Q: The target is a DUF559 domain-containing protein from Escherichia coli: MRDNCKNMIRKRYEHAGLTMYEKLKGVKLIRQYPVDVAGNKYFIDGYDPVNNVAVEIDESHHKRQVKSDAIRQKRIEDYLGCKFFRCAIS

The starting binder is a nanobody: QVQLQESGGGLVQAGGSLRLSCAGSGRLSNYLRVAWFRQAPGKEREFVSSISWSTGNAVYRDSVKGRFTIARDNAANAVYLQMNSLKPEDTAVYYCAALGPYIARKYWGQGTQVTVSS

Structure prediction before any mutation:
């Protein structure tokens, strides 16, 4: 389930979006948390290690739907046992 | 870097219980989370449970909720997985992993076999 984070602009707003998430949820995120899954290196925008949640600030409804995005999320989820919270910016 | 040692596995009848232990050679309090994964023959390794070291917040895969309990013990420098109401489908090698604070690299143990007979 994706929460509505509409109107966040992607520019440098990854930081602002993650800060808003921290404030709303009362958590601290590790920014740009590197994950190495079988030689595939990924960076999670913000990782909540207390609740085991990967938080990502995405450009809204980027319908590129590249299999690579789905594969990346699945790999990270399997590796960390985490849930994803994706905040789409449109 | 930490070395992890799992123990407590064995053979048990369905409905039985086992308690797995994961001991670290270095201080587990330096890590974000400690987790249990399992792998049955011919299957991919799958997440079972994890615990935040700093807060004790625990997460479980749905199929084990209510049956398994993860706990950490700072004095013992260890994490435990209490497994109750065991089912044949819980049969697997169970692995402990620690998640590092600066990179999401898991440090794995060698595994401990759990076999649940019907």
């Amino acid at each position: 389930m994706r929460d509505n984070c509409k109107n966040m602009i992607r520019k440098r707003y990854e930081h602002a979006g993650l800060t808003m998430y921290e404030k709303l949820k009362g958590v601290k995120l590790i920014r740009q948390y590197p994950v190495d899954v079988a030689g595939n290196k990924y960076f999670i925008d913000g990782y909540d290690p207390v609740n085991n949640v990967a938080v990502e600030i995405d450009e809204s409804h980027h319908k590129r739907q590249v299999k690579s995005d789905a594969i990346r999320q699945k790999r990270i989820e399997d590796y960390l046992g985490c849930k994803f919270f994706r905040c789409a910016i449109s | 870097q930490v070395q992890l040692q799992e123990s407590g596995g064995g053979l048990v009848q369905a409905g039985g219980s086992l308690r797995l232990s994961c001991a670290g050679s270095g201080r587990l309090s330096n890590y974000l989370r400690v987790a249990w994964f399992r792998q049955a023959p011919g299957k991919e390794r799958e997440f079972v449970s994890s615990i935040s070291w700093s807060t004790g917040n625990a997460v479980y895969r749905d199929s084990v909720k209510g049956r398994f309990t993860i706990a950490r013990d700072n004095a013992a420098n260890a994490v435990y997985l209490q497994m109750n109401s065991l089912k044949p489908e819980d049969t697997a090698v169970y692995y402990c992993a620690a998640l590092g604070p600066y990179i999401a690299r898991k440090y794995w143990g060698q595994g401990t076999q759990v076999t649940v007979s019907s």

How does it sit?

A: Poses and binding outcomes here are computational estimates, and none has been measured. Numbering runs sequentially along each chain, with no antibody scheme.

In CDR1, L32 rests against target I30, Y33 and P49, while R33 hydrogen-bonds to the backbone of target P49 and V50. CDR2 gathers S52, T55 and N57 around that V50. In CDR3, L99 meets target Y47 and L80, G100 and A104 bond to the strand carrying target Y33 and P34, and K106 reaches the helix at target Y79. This is our initial working design.

Q: What do R33N and I103V do?

A: They bring a large predicted loss. Binder R33 bonds to the target's P49–V50 loop, and I103 in CDR3 touches target P34. The variant cannot be placed reliably. Asparagine may lack arginine's reach, though either swap could be responsible.

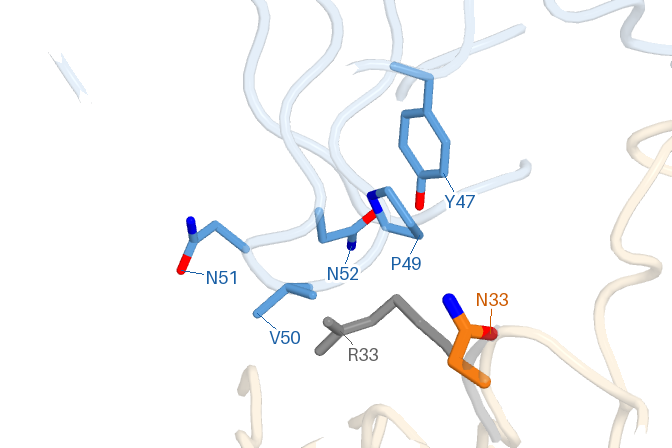
R33N near target P49, V50 and N52, with the old side chain gray, the new one orange and target residues blue. Dashes in these pictures mark polar contacts in a single prediction; the description keeps to bonds found in a majority of the models.

Q: And T55S, N57D and I103L?

A: That design is expected to be a weaker binder. Both new CDR2 residues only graze target V50, while L103 keeps the contact with target P34. Some contacts form elsewhere, but binder K106 loses its bond to the backbone of target Y79. Removing a methyl and adding a charge beside a nonpolar valine plausibly loosens the fit.

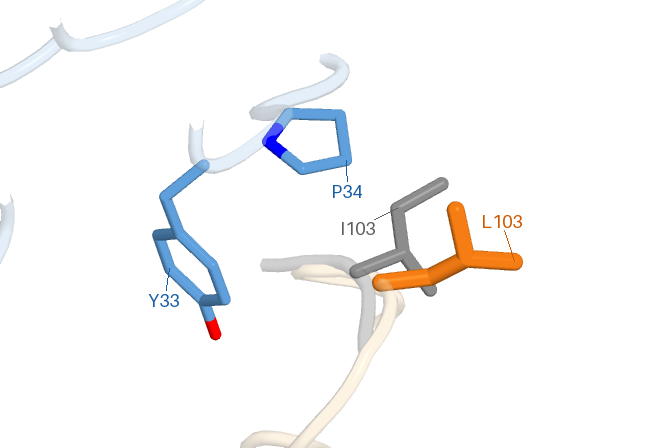
I103L with target Y33 and P34.

Q: How about S52T with Y102F?

A: The model finds this much less likely to bind. Binder S52 lies against target V50, Y102 in CDR3 only brushes target Y33 and P34, and the variant has no dependable pose. Threonine's branch might crowd the valine, but the lost tyrosine hydroxyl could also matter.

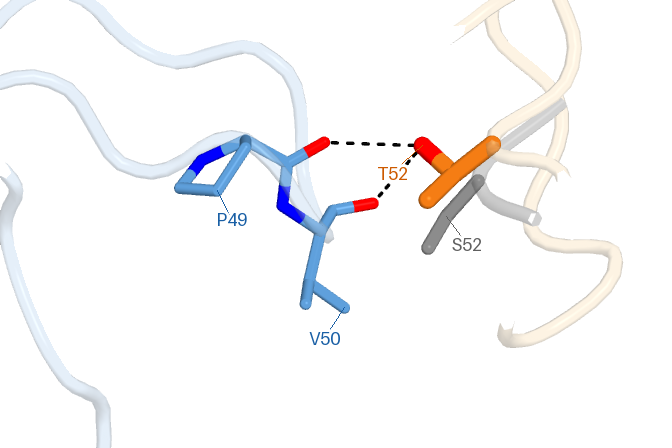
S52T beside target P49 and V50.

Q: What about N57T and A104G?

A: The pair is predicted to be advantageous and becomes the working design. T57 stays against target V50, offering it a methyl group. G104 gives up alanine's contacts with target Y33, V35 and Y79, but keeps the backbone bond to P34 and adds one to D36. Neighboring binder R105 also forms a salt bridge with D36. Glycine's flexibility may help the loop align with the target strand, although the swaps share the credit.

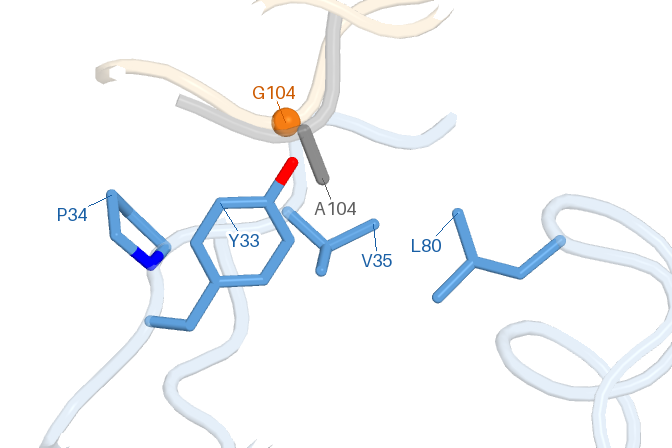
A104G with target Y33, P34, V35 and L80.

Q: From there, what happens with R33Y and S50T?

A: A far weaker binder is expected. Binder R33 bonds to the backbone of target P49 and V50, while S50 in CDR2 just reaches target N52. No trustworthy pose remains. A rigid tyrosine probably cannot reproduce arginine's spread of hydrogen-bond donors, though S50T may contribute.

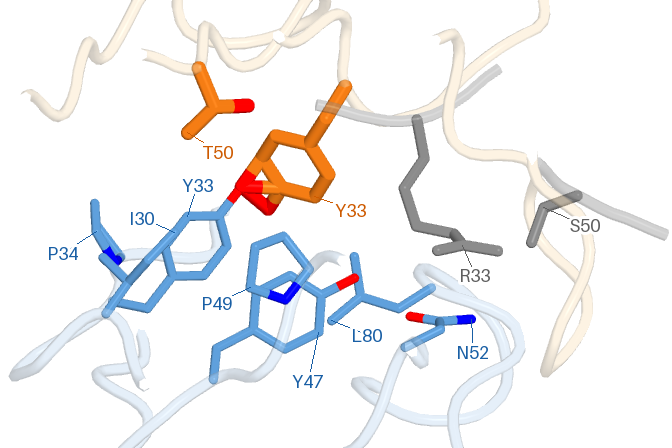
R33Y and S50T among target residues including Y47, P49 and N52.

Q: And L32I, P101V and I103V?

A: Together they are predicted to be very damaging. Binder I32 keeps target Y33 and P49 but trades I30 for Y47, and both CDR3 valines make only faint contact around target Y33. Binder G104 gains a bond to target Y79, yet both G104 and R105 let go of target D36. That suggests an unfavorable shift in CDR3.

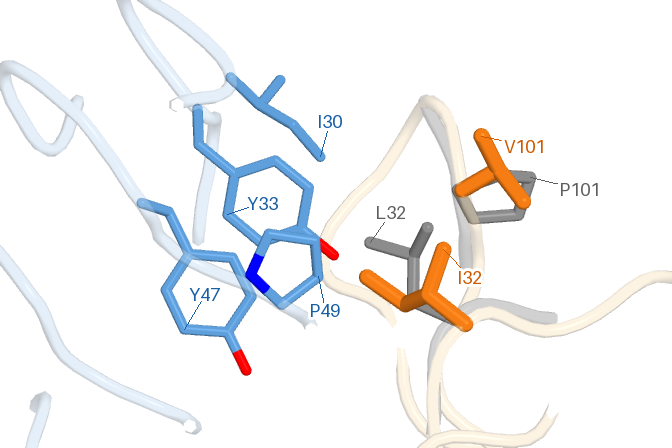
L32I and P101V with target I30, Y33, Y47 and P49.

Q: What comes of R33H and G104W?

A: The predicted loss is large. Both swaps alter residues that bond to target backbone, R33 at P49 and V50 and G104 at P34 and D36, and the model cannot settle on a pose. Histidine may be too short and tryptophan too bulky.

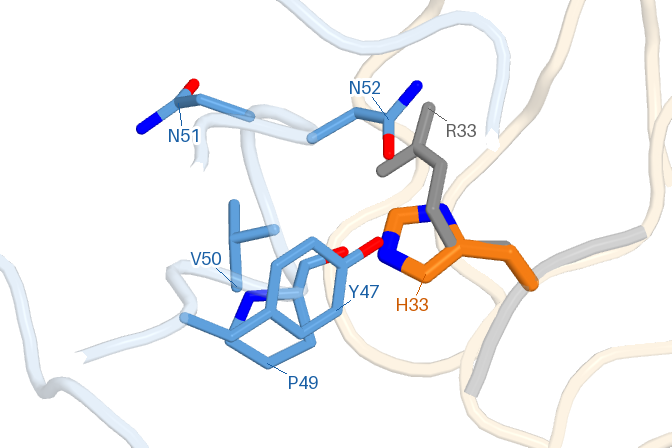
R33H laid onto the working design's pose, near target P49, V50 and N52.

Q: How do S52K, T57G and G104S fare?

A: They make binding far less likely, by the model. The old CDR2 residues flank target V50, and G104 pairs with the target strand; where the new ones sit is uncertain. Lysine brings length and charge to a nonpolar spot, glycine removes a contacting side chain, and serine may restrict CDR3.

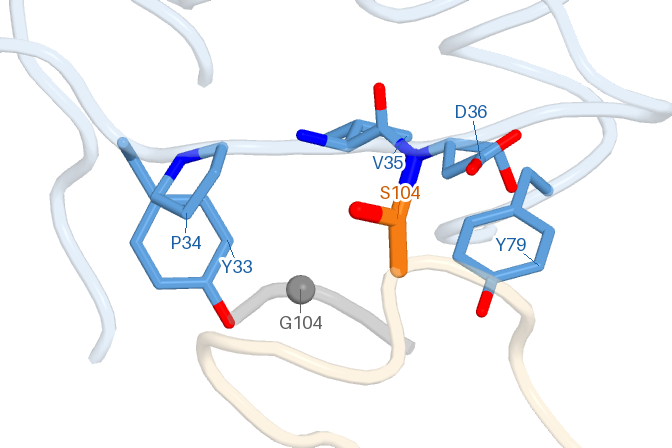
G104S with target P34, V35 and D36.

Q: What about T57I, L99F and P101Y?

A: This is expected to be a much weaker binder. Binder T57 meets target V50, L99 lies against target Y47 and L80, and P101 skims target Y33. The variant finds no convincing placement. Every swap adds bulk, so crowding is a reasonable guess.

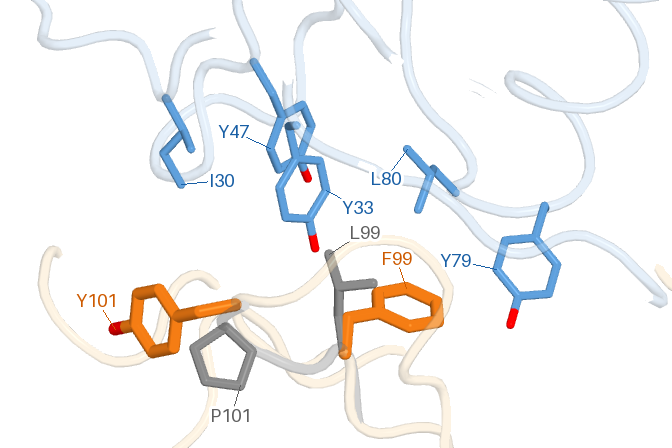
L99F and P101Y laid onto the working design's pose, near target Y33, Y47 and L80.

Q: And T57M, V59L and G104L?

A: A steep predicted loss follows. In CDR2, T57 touches target V50 and V59 grazes target N51 and N52. With no reliable new pose the cause is open, but leucine at 104 may obstruct the close backbone approach to target P34 and D36.

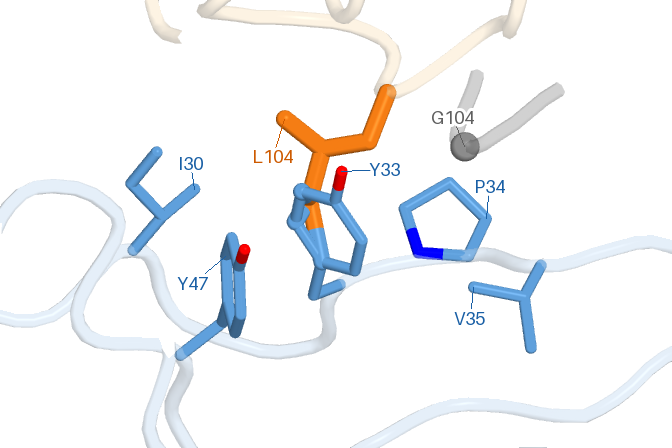
G104L with target Y33, P34 and V35.

Q: What if G104L comes with L32M and R105K?

A: The combination is predicted to be severely damaging. Binder L32 fits against target I30, Y33 and P49, while G104 and R105 both hold target D36. The variant's position is unresolved. Lysine keeps the charge but offers fewer hydrogen-bonding options, and G104L could again disturb the backbone pairing.

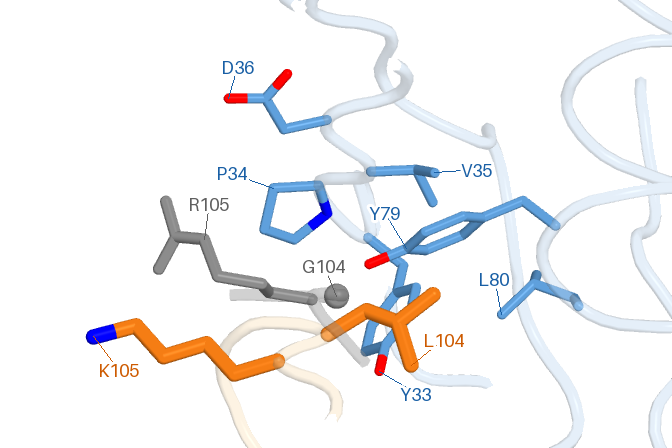
G104L and R105K near target P34, V35 and D36.

Q: How about S52L, W53I and I103G?

A: By the model, that design is much less likely to bind, and it has no clear pose. Binder S52 touches target V50, but W53 in CDR2 has no consistent target contact and I103 only a faint one. Leucine may overfill position 52, or the other swaps may change the loops' shapes.

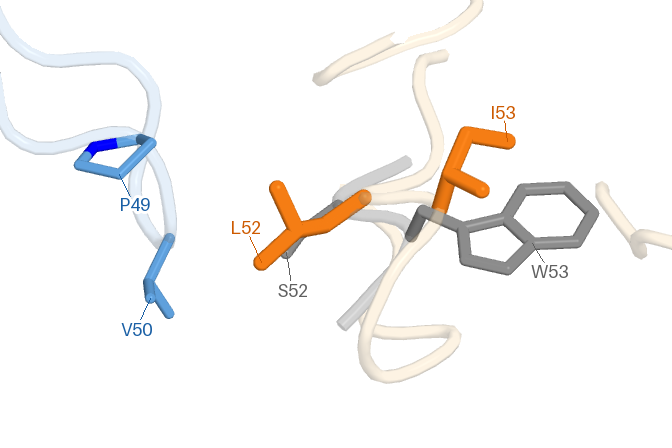
S52L and W53I near target P49 and V50.

Q: What do L32I, S52E and G100S give?

A: They give a major predicted loss. Binder L32 covers the patch around target Y33, G100 bonds to that tyrosine through its backbone, and S52 adjoins target V50. None can be followed into a credible new pose. A charged glutamate seems a poor partner for valine, but it is not tested alone.

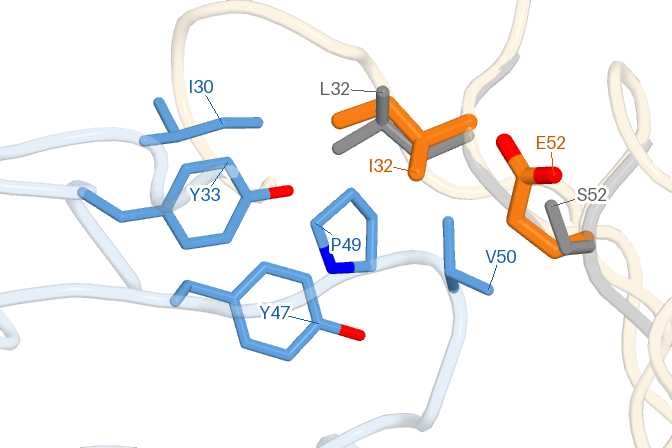
L32I and S52E with target I30, Y33, P49 and V50.

Q: And S52G with P101Y?

A: Expect a far weaker binder. Glycine removes the side chain touching target V50, and tyrosine replaces a proline that grazes target Y33. The model offers no firm placement. Lost contact, added bulk or greater loop flexibility could each explain it.

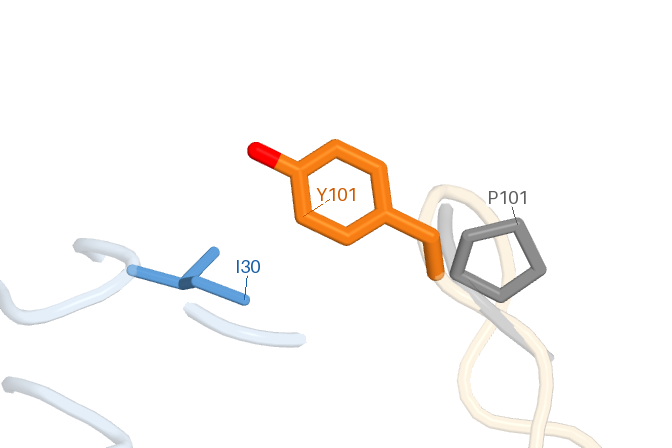
P101Y with target I30.

Q: What about S54Y and G100A?

A: This pair is less likely to bind, by the model. In CDR2, Y54 loses serine's light touch on target V50. A100 keeps the backbone bond to target Y33, but binder G104 exchanges its bond to target D36 for one to Y79, and the R105 salt bridge disappears. The added methyl may nudge CDR3 out of line.

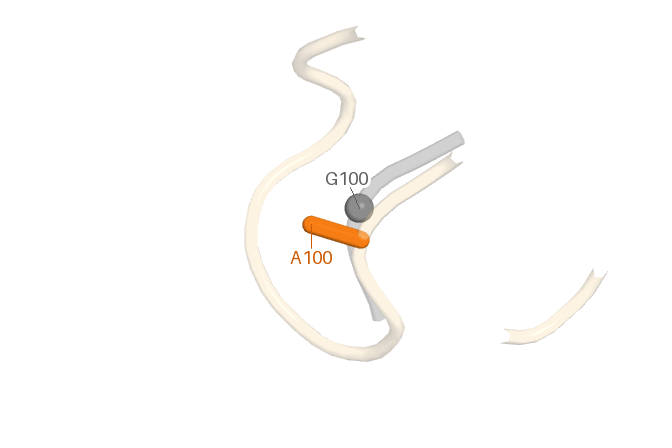
G100A, with no target residue close enough to be drawn.

Q: How do S52A, P101I and K106Q fare?

A: They yield a predicted gain and become the working design. A52 keeps the contact with target V50, and its small nonpolar side chain plausibly suits that neighbor. I101 lightly touches target I30 as well as Y33. Q106 gives up lysine's contact with target L80 but stays against Y79, adding a side-chain bond to its backbone. Binder L32 also gains target Y47. No single swap can be credited.

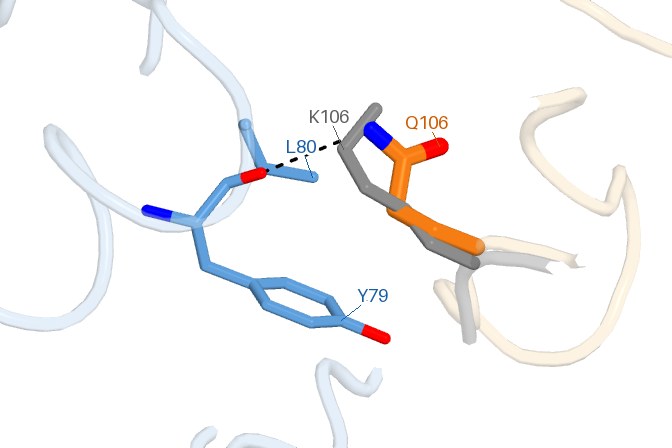
K106Q with target Y79 and L80.

Q: And L32I, I101V and G104R on that background?

A: They are predicted to be highly damaging. Binder I32 keeps only target P49, losing I30, Y33 and Y47, and V101 merely brushes Y33. R104 makes no lasting contact, so the backbone bonds to target P34 and D36 vanish, as does the R105 salt bridge. Extra positive charge near the aspartate apparently cannot replace a close fit.

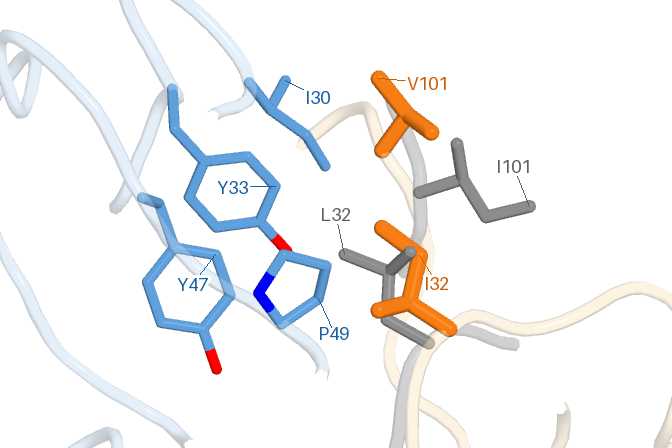
L32I and I101V with target I30, Y33, Y47 and P49.

Q: Which design comes out best overall?

A: The one carrying S52A, N57T, P101I, A104G and K106Q. It is expected to be a much stronger binder than the start, and its modelled interface is confident.

Its sequence is: QVQLQESGGGLVQAGGSLRLSCAGSGRLSNYLRVAWFRQAPGKEREFVSSIAWSTGTAVYRDSVKGRFTIARDNAANAVYLQMNSLKPEDTAVYYCAALGIYIGRQYWGQGTQVTVSS

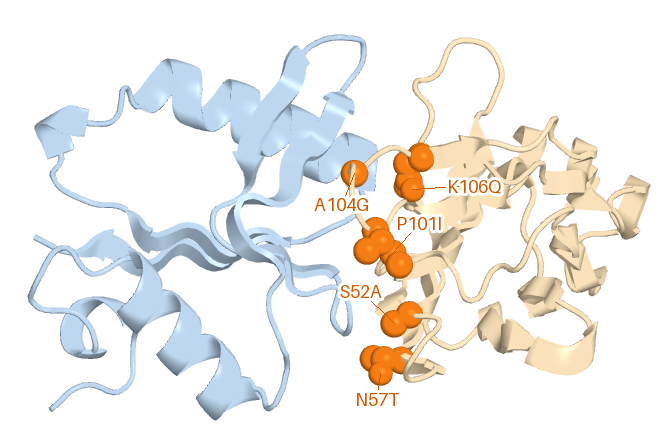
The whole final complex, with the target pale blue, the binder pale orange and side chains that differ from the start as orange spheres.

Q: What does this target want from a binder?

A: The predictions favor close backbone pairing with its P34–D36 strand, using glycine at binder 104 and arginine at 105 to meet D36. Glycine at 100 supplies a backbone bond to target Y33.

Around target V50 they favor compact side chains: alanine at 52 and threonine at 55 and 57, with the long R33 bonding to the target loop's backbone. Leucines at 32 and 99 cover the nonpolar surface formed by target I30, Y33, Y47, P49 and L80. At the helix, glutamine at 106 bonds to target Y79, while framework F37 and F47 meet Y79 and G81.

They disfavor replacing R33 or L32, adding a side chain at 104, putting bulk or charge at 52, and shifting CDR3 away from target D36. Because the swaps all come in groups, these preferences are inferred from recurring patterns.